# Nanobody substitutions against a BrnT family toxin

The target was a BrnT family toxin from Acidobacteriota.

Target sequence: MDNSNFDWDDANILHLAEHQVSPEEAEEVVLGDPMELQFAKSAQGEDRWEYLGETVPGRFLLVVISMRGEKVRVVTAYEPIRRLKLIYLRFRQETNERF

Starting nanobody, numbered sequentially along the chain like the target: QVQLVESGGGLVQAGGSLRLSCAASGFTVSRFSMYWYRQAPGKEREWVAAIYAIDGSTEYADSVKGRFTISRDNAKNTVYLQMNSLKPEDTAVYYCYVFKPGHYWGQGTQVTVSA

Folding the sequences together gives this model.
């Protein structure tokens, strides 16, 4: 999947900027190997997925996406609370230790 | 690239057991919820079992509870469906599924349960 598979416009770019998150940072999390936290349907039937992961430099972000056709729409992204970050780090450690 | 390959299907008599495998590549199975679905001829695809990413908990369709067990082996990046006490109505093509931005399905493996 390349960067052309994301649906960016001024609305979601500006929304992410309110959380000091750039489109590139959100894409790094989604295109990496993040941890799925939640799947949710909206009242309007739009499915949403929550992922917790790291940017390339190691910044932790929670990223919420939906699908618009074949493209990924980033709905919001922000730094998770400390508790979620610790859950993710423990989860990664446990999956690696099973080898 | 995400790839799911099912195996382990076959012909078995009622009351028998089979274990299905779903070998995954292109992602880490423990980071995403993984699902088994099945489709009998002339019927819609139906959900069978889930193993959830965040806590590893499992959930089953009522029709298979107590008979089927979903599990995963993180070292092999593989998900399993242990099917016990099989019935003719379990006859279907079984599919492994993940959402990892995008819907990804395996090719399916045929399970046939004879009376």
């Amino acid at each position: 999947m390349d960067n052309s598979n994301f649906d960016w416009d001024d609305a979601n770019i500006l929304h992410l900027a309110e959380h000091q998150v750039s489109p590139e940072e959100a894409e790094e999390v989604v295109l990496g190997d993040p941890m799925e936290l939640q799947f949710a349907k909206s009242a309007q039937g739009e499915d949403r997925w929550e992922y917790l992961g790291e940017t390339v430099p190691g910044r932790f972000l929670l990223v919420v996406i939906s699908m618009r056709g074949e493209k990924v729409r980033v709905v919001t992204a922000y730094e998770p609370i400390r508790r979620l970050k610790l859950i993710y780090l423990r989860f990664r450690q446990e999956t690696n230790e099973r080898f | 690239q995400v790839q799911l390959v099912e195996s382990g299907g076959g012909l078995v008599q009622a009351g028998g057991s089979l274990r299905l495998s779903c070998a995954a590549s292109g992602f880490t199975v423990s980071r995403f919820s993984m699902y088994w679905y099945r489709q009998a001829p002339g019927k819609e695809r139906e959900w069978v079992a889930a193993i959830y990413a965040i806590d590893g908990s499992t959930e089953y369709a009522d029709s298979v509870k107590g008979r089927f067990t979903i599990s995963r082996d993180n070292a092999k990046n593989t998900v399993y469906l242990q099917m016990n006490s099989l019935k003719p109505e379990d006859t279907a093509v079984y599919y492994c599924y993940v959402f990892k931005p995008g819907h990804y399905w395996g090719q399916g493996t045929q399970v046939t349960v004879s009376a």

All structures and effects on binding described here were computed, and none was measured.

## CDR1 at the target's D33–P34 loop

The first mutant carried R31→Q in the binder's CDR1. R31 formed a salt bridge with target D33, hydrogen-bonded to Y88 and the D33 backbone, and lay against P34 and the like-charged R92. Its main chain paired with that of target E36. The substitution was predicted to be deleterious, and the starting design remained the current lead. The mutant could not be placed reliably on the target. Glutamine, shorter yet still polar, may have given up arginine's contacts without adding nonpolar packing.

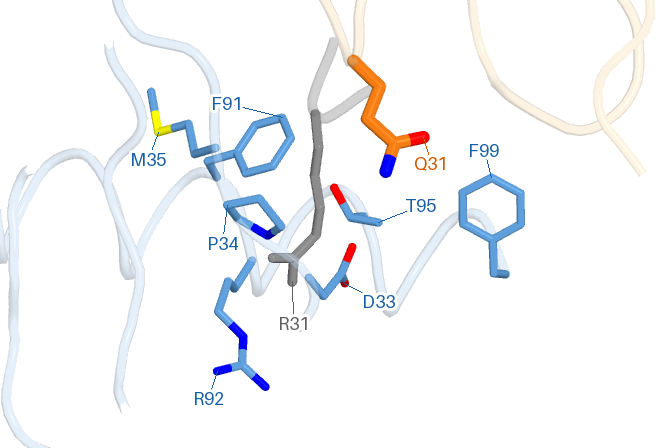
R31→Q, with the old side chain in gray, the new one in orange and target residues, including D33, P34 and R92, in blue. Each close-up shows one of several predicted models, with close polar atoms joined by dashes; the discussion ignores those that don't recur across predictions.

R31→P replaced the same arginine, with its side-chain and main-chain bonds to the target. This was expected to hurt and was not kept. No dependable binding mode emerged. Proline has no amide hydrogen and restricts the backbone, which may have disturbed the pairing with target E36.

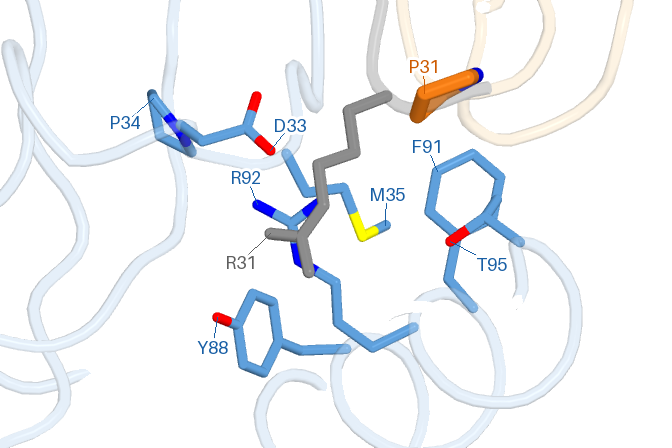
R31→P near target D33, P34, Y88 and R92.

## CDR3 beside target M67 and V30

In CDR3, G102→S added a side chain where the binder only grazed target M67. The modelled interface deteriorated, so glycine stayed. The mutant's position on the target was uncertain, and the faint original contact did not explain the result.

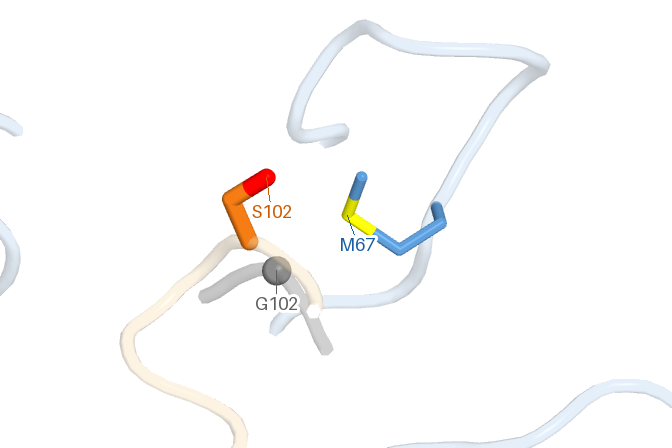
G102→S beside target M67.

K100→Y replaced a CDR3 lysine in marginal contact with target V30, G32 and D33. The substitution was predicted to destabilize the complex and was discarded. No trustworthy arrangement was obtained, although a flexible, positive side chain may suit the surroundings of the acidic D33 better than a neutral ring.

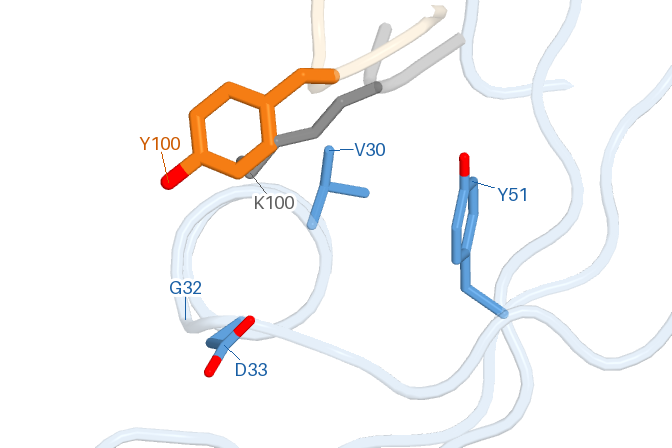
K100→Y with target V30, G32, D33 and Y51.

## CDR2 at the M35–L37 strand

The binder's I54, in CDR2, rested on target L37. Substituting it, I54→P, was predicted to be beneficial, and this mutant became the current lead. P54 lay instead against target M35 on the strand and F91 on a neighbouring helix. Its compact nonpolar ring probably suited these hydrophobic side chains, and it may also have stiffened the loop.

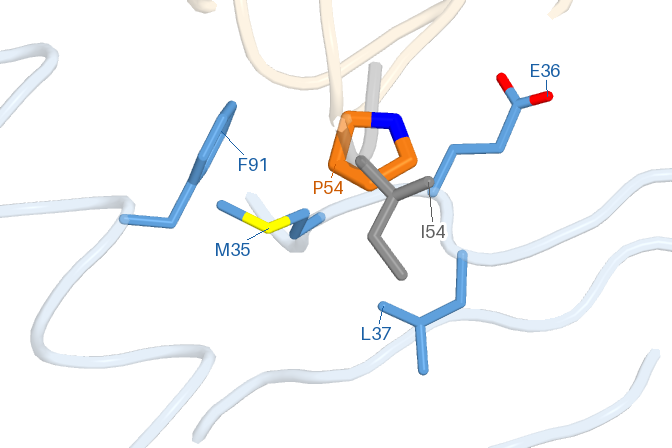
I54→P among target M35, E36, L37 and F91.

## CDR1 along the loop, strand and helix

F27→G removed a CDR1 aromatic ring that made only slight contact with target D33. A large destabilization of the complex was predicted, and phenylalanine was retained. The mutant had no well-defined placement. Because this phenylalanine commonly supports CDR1 from within, its loss may have loosened the loop that presents other contact residues.

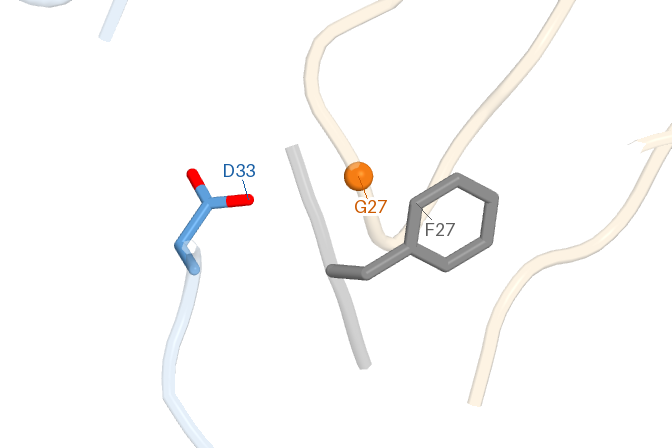
F27→G near target D33.

T28→N altered a CDR1 threonine that hydrogen-bonded to target D33 through both side chain and backbone. It was expected to hurt, leaving the current lead unchanged. The complex could not be modelled with confidence. Asparagine can also form hydrogen bonds, but its longer reach may not have reproduced the geometry of the threonine hydroxyl.

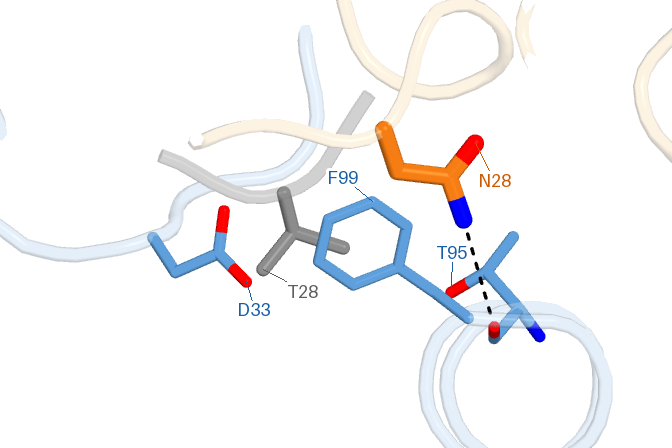
T28→N with target D33, T95 and F99.

F32→N exchanged a CDR1 ring lying against target P34 and Y51 for a small amide. The modelled interface improved greatly, and the mutant, which also carried P54, became the current lead. N32 itself only brushed target D33 and E36. Elsewhere, binder K100 traded a hydrogen bond to the target G32 backbone for a salt bridge with D33, and binder R31 stopped pressing against target R92. The benefit was therefore probably indirect, with a smaller, uncharged residue letting the loops settle more favourably.

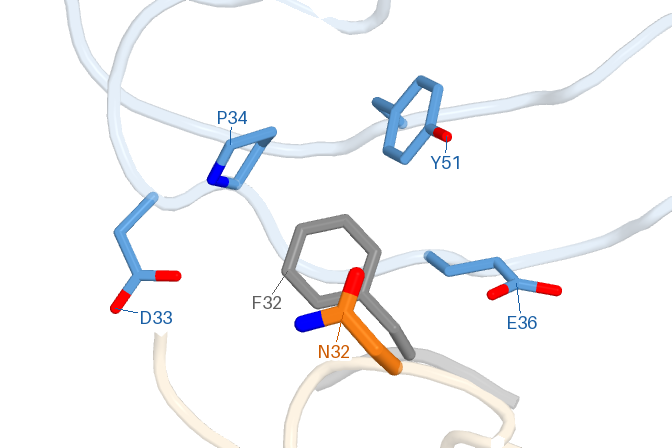
F32→N amid target D33, P34, E36 and Y51.

The adjacent binder residue, S33, hydrogen-bonded to target E36 through its hydroxyl and backbone. S33→T was predicted to be neutral, and serine was kept. Threonine preserved these bonds, suggesting that the added methyl group was tolerated but contributed little.

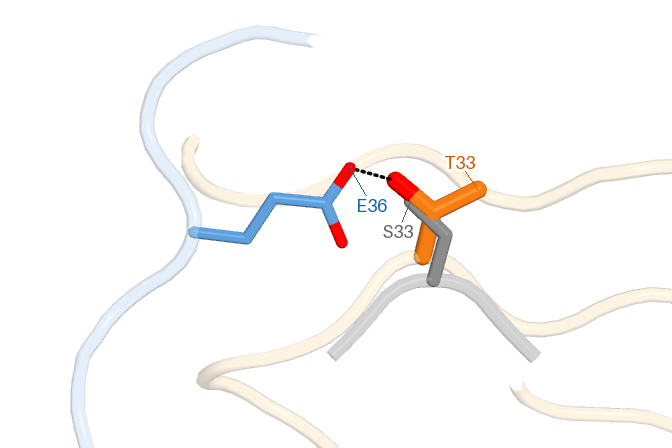
S33→T facing target E36.

R31→F was made in the current lead, where the arginine lay along target D33, P34 and M35, bonded to the D33 backbone and formed a salt bridge with E97, while still close to the positive R92. The substitution was predicted to stabilize the complex and joined N32 and P54 in the current lead. F31 kept the main-chain pairing with target E36 and nestled among P34, M35, Y88, F91 and R92, while binder P101 shifted from target V30 to V72. Filling this largely nonpolar site and removing the charge beside R92 apparently outweighed the lost salt bridge.

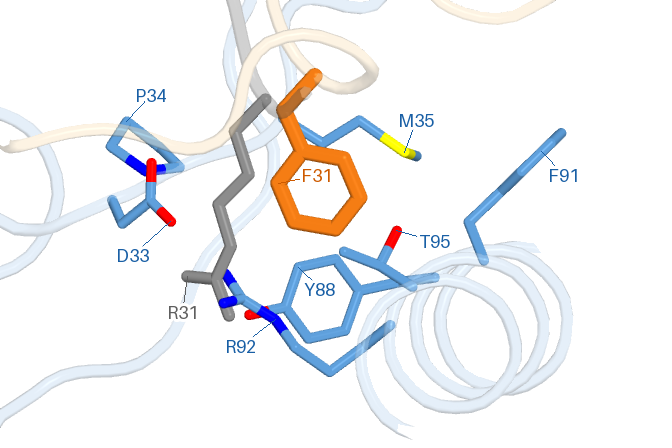
R31→F with target P34, M35, Y88, F91 and R92.

F31→D put a carboxylate in place of that ring, between the target's P34–M35 segment and its helix. It was expected to hurt severely and was rejected. No credible binding mode was found. Burying a charge among nonpolar side chains, near the acidic target D33, would probably be costly even with R92 close by.

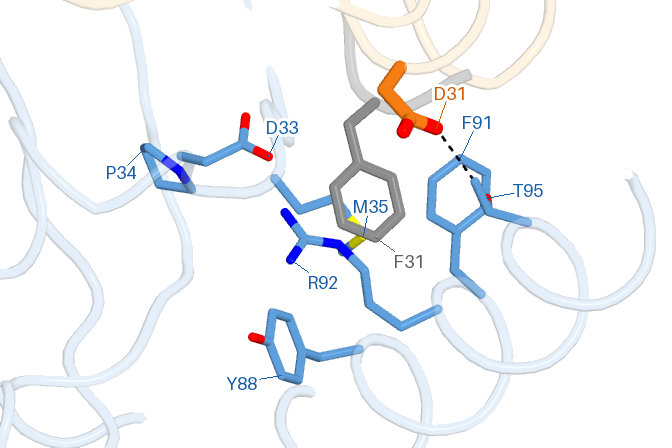
F31→D near target D33, P34, M35 and R92.

F31→L substituted an aliphatic side chain for the same ring, which contacted target M35, Y88 and F91, among others. The modelled interface was essentially unchanged, and F31 remained in the current lead. Leucine kept the main-chain bond to target E36 but packed only on M35. Hydrophobic character thus seemed to matter more than aromaticity or the breadth of contact.

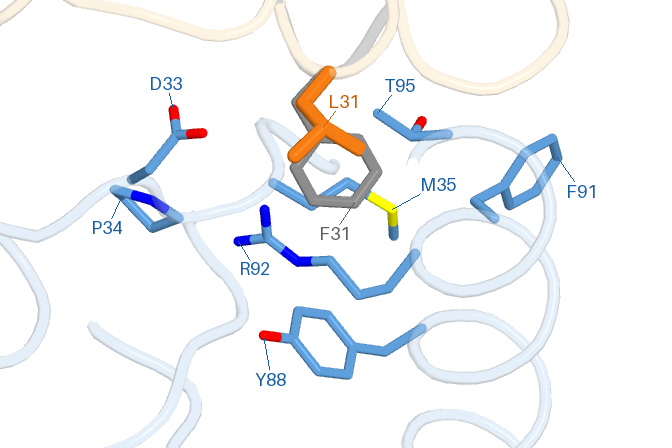
F31→L with target P34, M35, Y88 and F91.

## CDR3 on the target's sheet

The binder's F99, in CDR3, sat on the target strand residues W49 and M67. With F99→M the modelled interface deteriorated, and the substitution was dropped. Methionine still touched target W49, added a backbone hydrogen bond to it and reached F39, but lost M67. Binder P101 also gained contact with target Y51. A flat, rigid ring probably covered this patch better than a flexible chain.

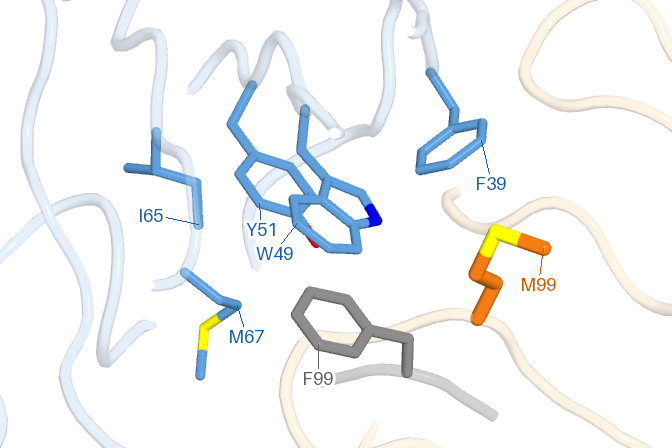
F99→M of the binder, with target F39, W49 and M67.

## CDR1 and CDR2 around target E36

N32→D introduced a charge at a CDR1 position lightly touching target D33, P34 and E36. It was predicted to be strongly deleterious, so asparagine stayed. The new carboxylate lay close to those of target D33 and E36. Neighbouring contacts also rearranged, with binder P54 losing target M35 and binder P101 moving from V72 to V30. Since asparagine and aspartate are nearly the same size, electrostatic repulsion was the likely cause.

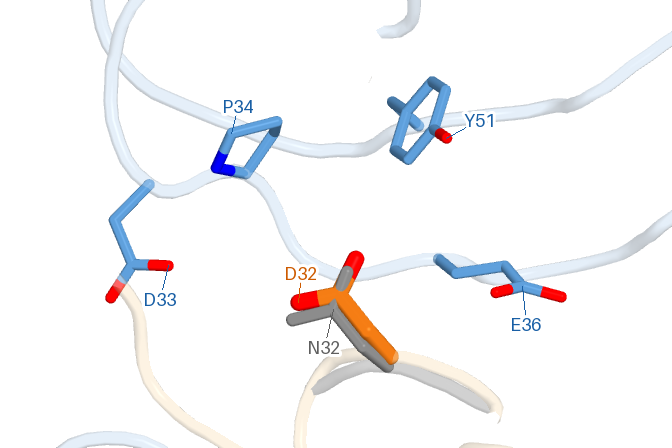
N32→D near target D33 and E36.

In CDR2, A53→H enlarged a residue that just reached target E36 and L37. This was expected to hurt and was not carried forward. Histidine packed against target M35, E36 and F91 and bonded to the E36 backbone, and CDR3 gained hydrogen bonds to target Y51 and V30. However, binder F31 lost target P34, P54 lost M35 and P101 lost V72. The larger ring may have made its contacts by displacing better-fitting neighbours.

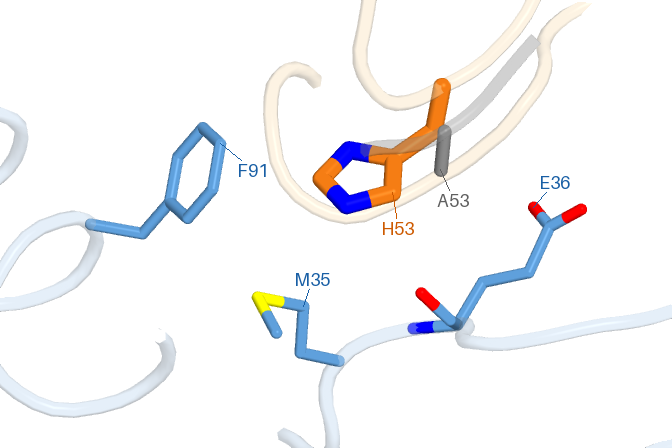
A53→H against target M35, E36 and F91.

## CDR3 near the target's N-terminus

G102→W placed a large ring in CDR3 where glycine now only skimmed target M1. The predicted effect was neutral, and the current lead kept glycine. Tryptophan lay on target N5, L31 and V72 and hydrogen-bonded to the E70 backbone, while binder P101 exchanged target I65 for V30. There was evidently room for bulk in this design, but the new contacts may have been offset by the shift of P101.

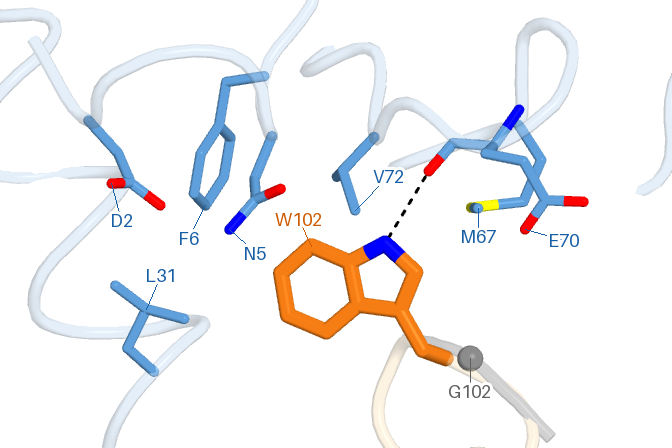
G102→W with target N5, L31, E70 and V72.

## CDR1 between target D33 and the helix

T28→V replaced the hydroxyl of binder T28 with a methyl group. In the current lead, this threonine hydrogen-bonded to target D33 and rested on T95. The substitution was predicted to destabilize the complex and was set aside. Valine kept the backbone bond and packed on target D33, T95 and F99, but could not make the side-chain bond. Among other shifts, binder N74 gained a backbone bond to target R98 and binder F31 lost P34. Valine's similar shape pointed to the missing hydroxyl as the likely cause.

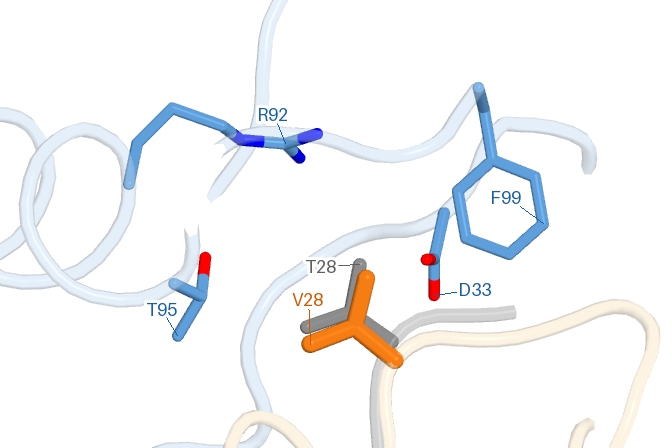
T28→V with target D33, T95 and F99.

F31→P replaced the binder ring lodged against target M35, Y88 and F91, at a position whose main chain paired with E36. The modelled interface deteriorated sharply, and F31 was retained. As with the earlier proline here, the binder could not be positioned reliably. A nonpolar side chain was apparently insufficient when it also compromised the backbone's shape and hydrogen bonding.

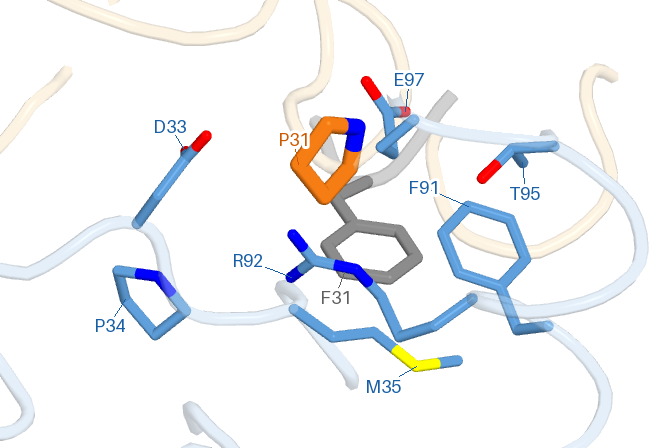
F31→P near target P34, M35, F91 and R92.

T28→L put a larger hydrophobic residue in place of the threonine bridging target D33 and T95. It was predicted to be deleterious and was not adopted. Leucine retained the backbone bond to D33 and packed on target T95 and F99, while binder N77 also reached target F99 and binder P101 gained V30. As with valine, extra packing did not appear to compensate for the hydroxyl's bond to D33.

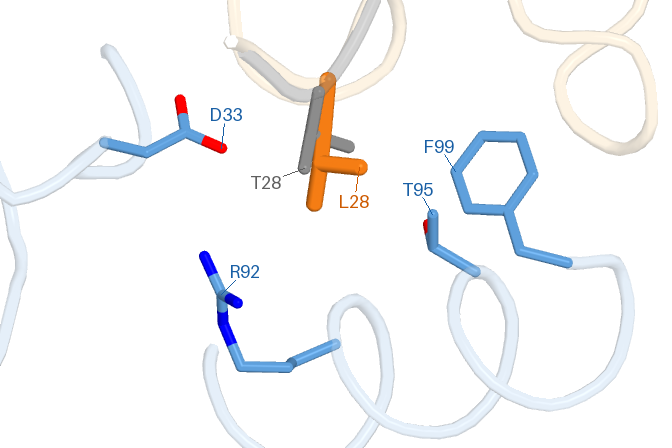
T28→L with target D33, T95 and F99.

## The interface as a whole

The best design combined R31→F, F32→N and I54→P. It was predicted to bind far better than the starting nanobody, and its interface was modelled with moderate confidence.

Final sequence: QVQLVESGGGLVQAGGSLRLSCAASGFTVSFNSMYWYRQAPGKEREWVAAIYAPDGSTEYADSVKGRFTISRDNAKNTVYLQMNSLKPEDTAVYYCYVFKPGHYWGQGTQVTVSA

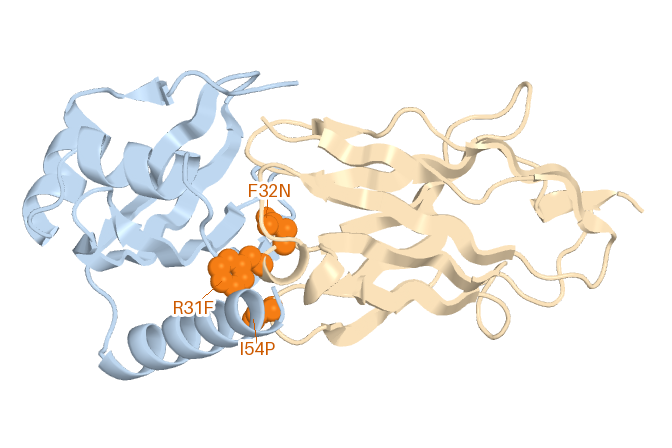
The final complex, with the target in pale blue, the binder in pale orange and side chains differing from the start as orange spheres.

The predictions favoured hydrophobic packing where the target's P34–M35 segment meets the helix bearing Y88 and F91. Phenylalanine at binder position 31 served this site, with leucine about as good, and proline at position 54 covered M35 and F91. In CDR3, binder F99 lay on target W49 and M67 and was preferred to methionine, while binder P101 contacted target I65 and V72.

Around these patches, the models favoured small, uncharged polar residues: threonine at binder position 28 for target D33, serine or threonine at 33 for target E36, and asparagine at 32. Binder S30 also hydrogen-bonded to target T95, although it was never varied. Binder F27 and K100 appeared worth keeping despite their slight contacts when tested.

The predictions argued most strongly against aspartate at binder positions 31 and 32, proline at 31, where the main chain pairs with target E36, and glycine at 27. They also disfavoured glutamine at 31, serine at 102, histidine at 53 and loss of the hydroxyl at 28. Added contacts alone did not reliably improve predicted binding.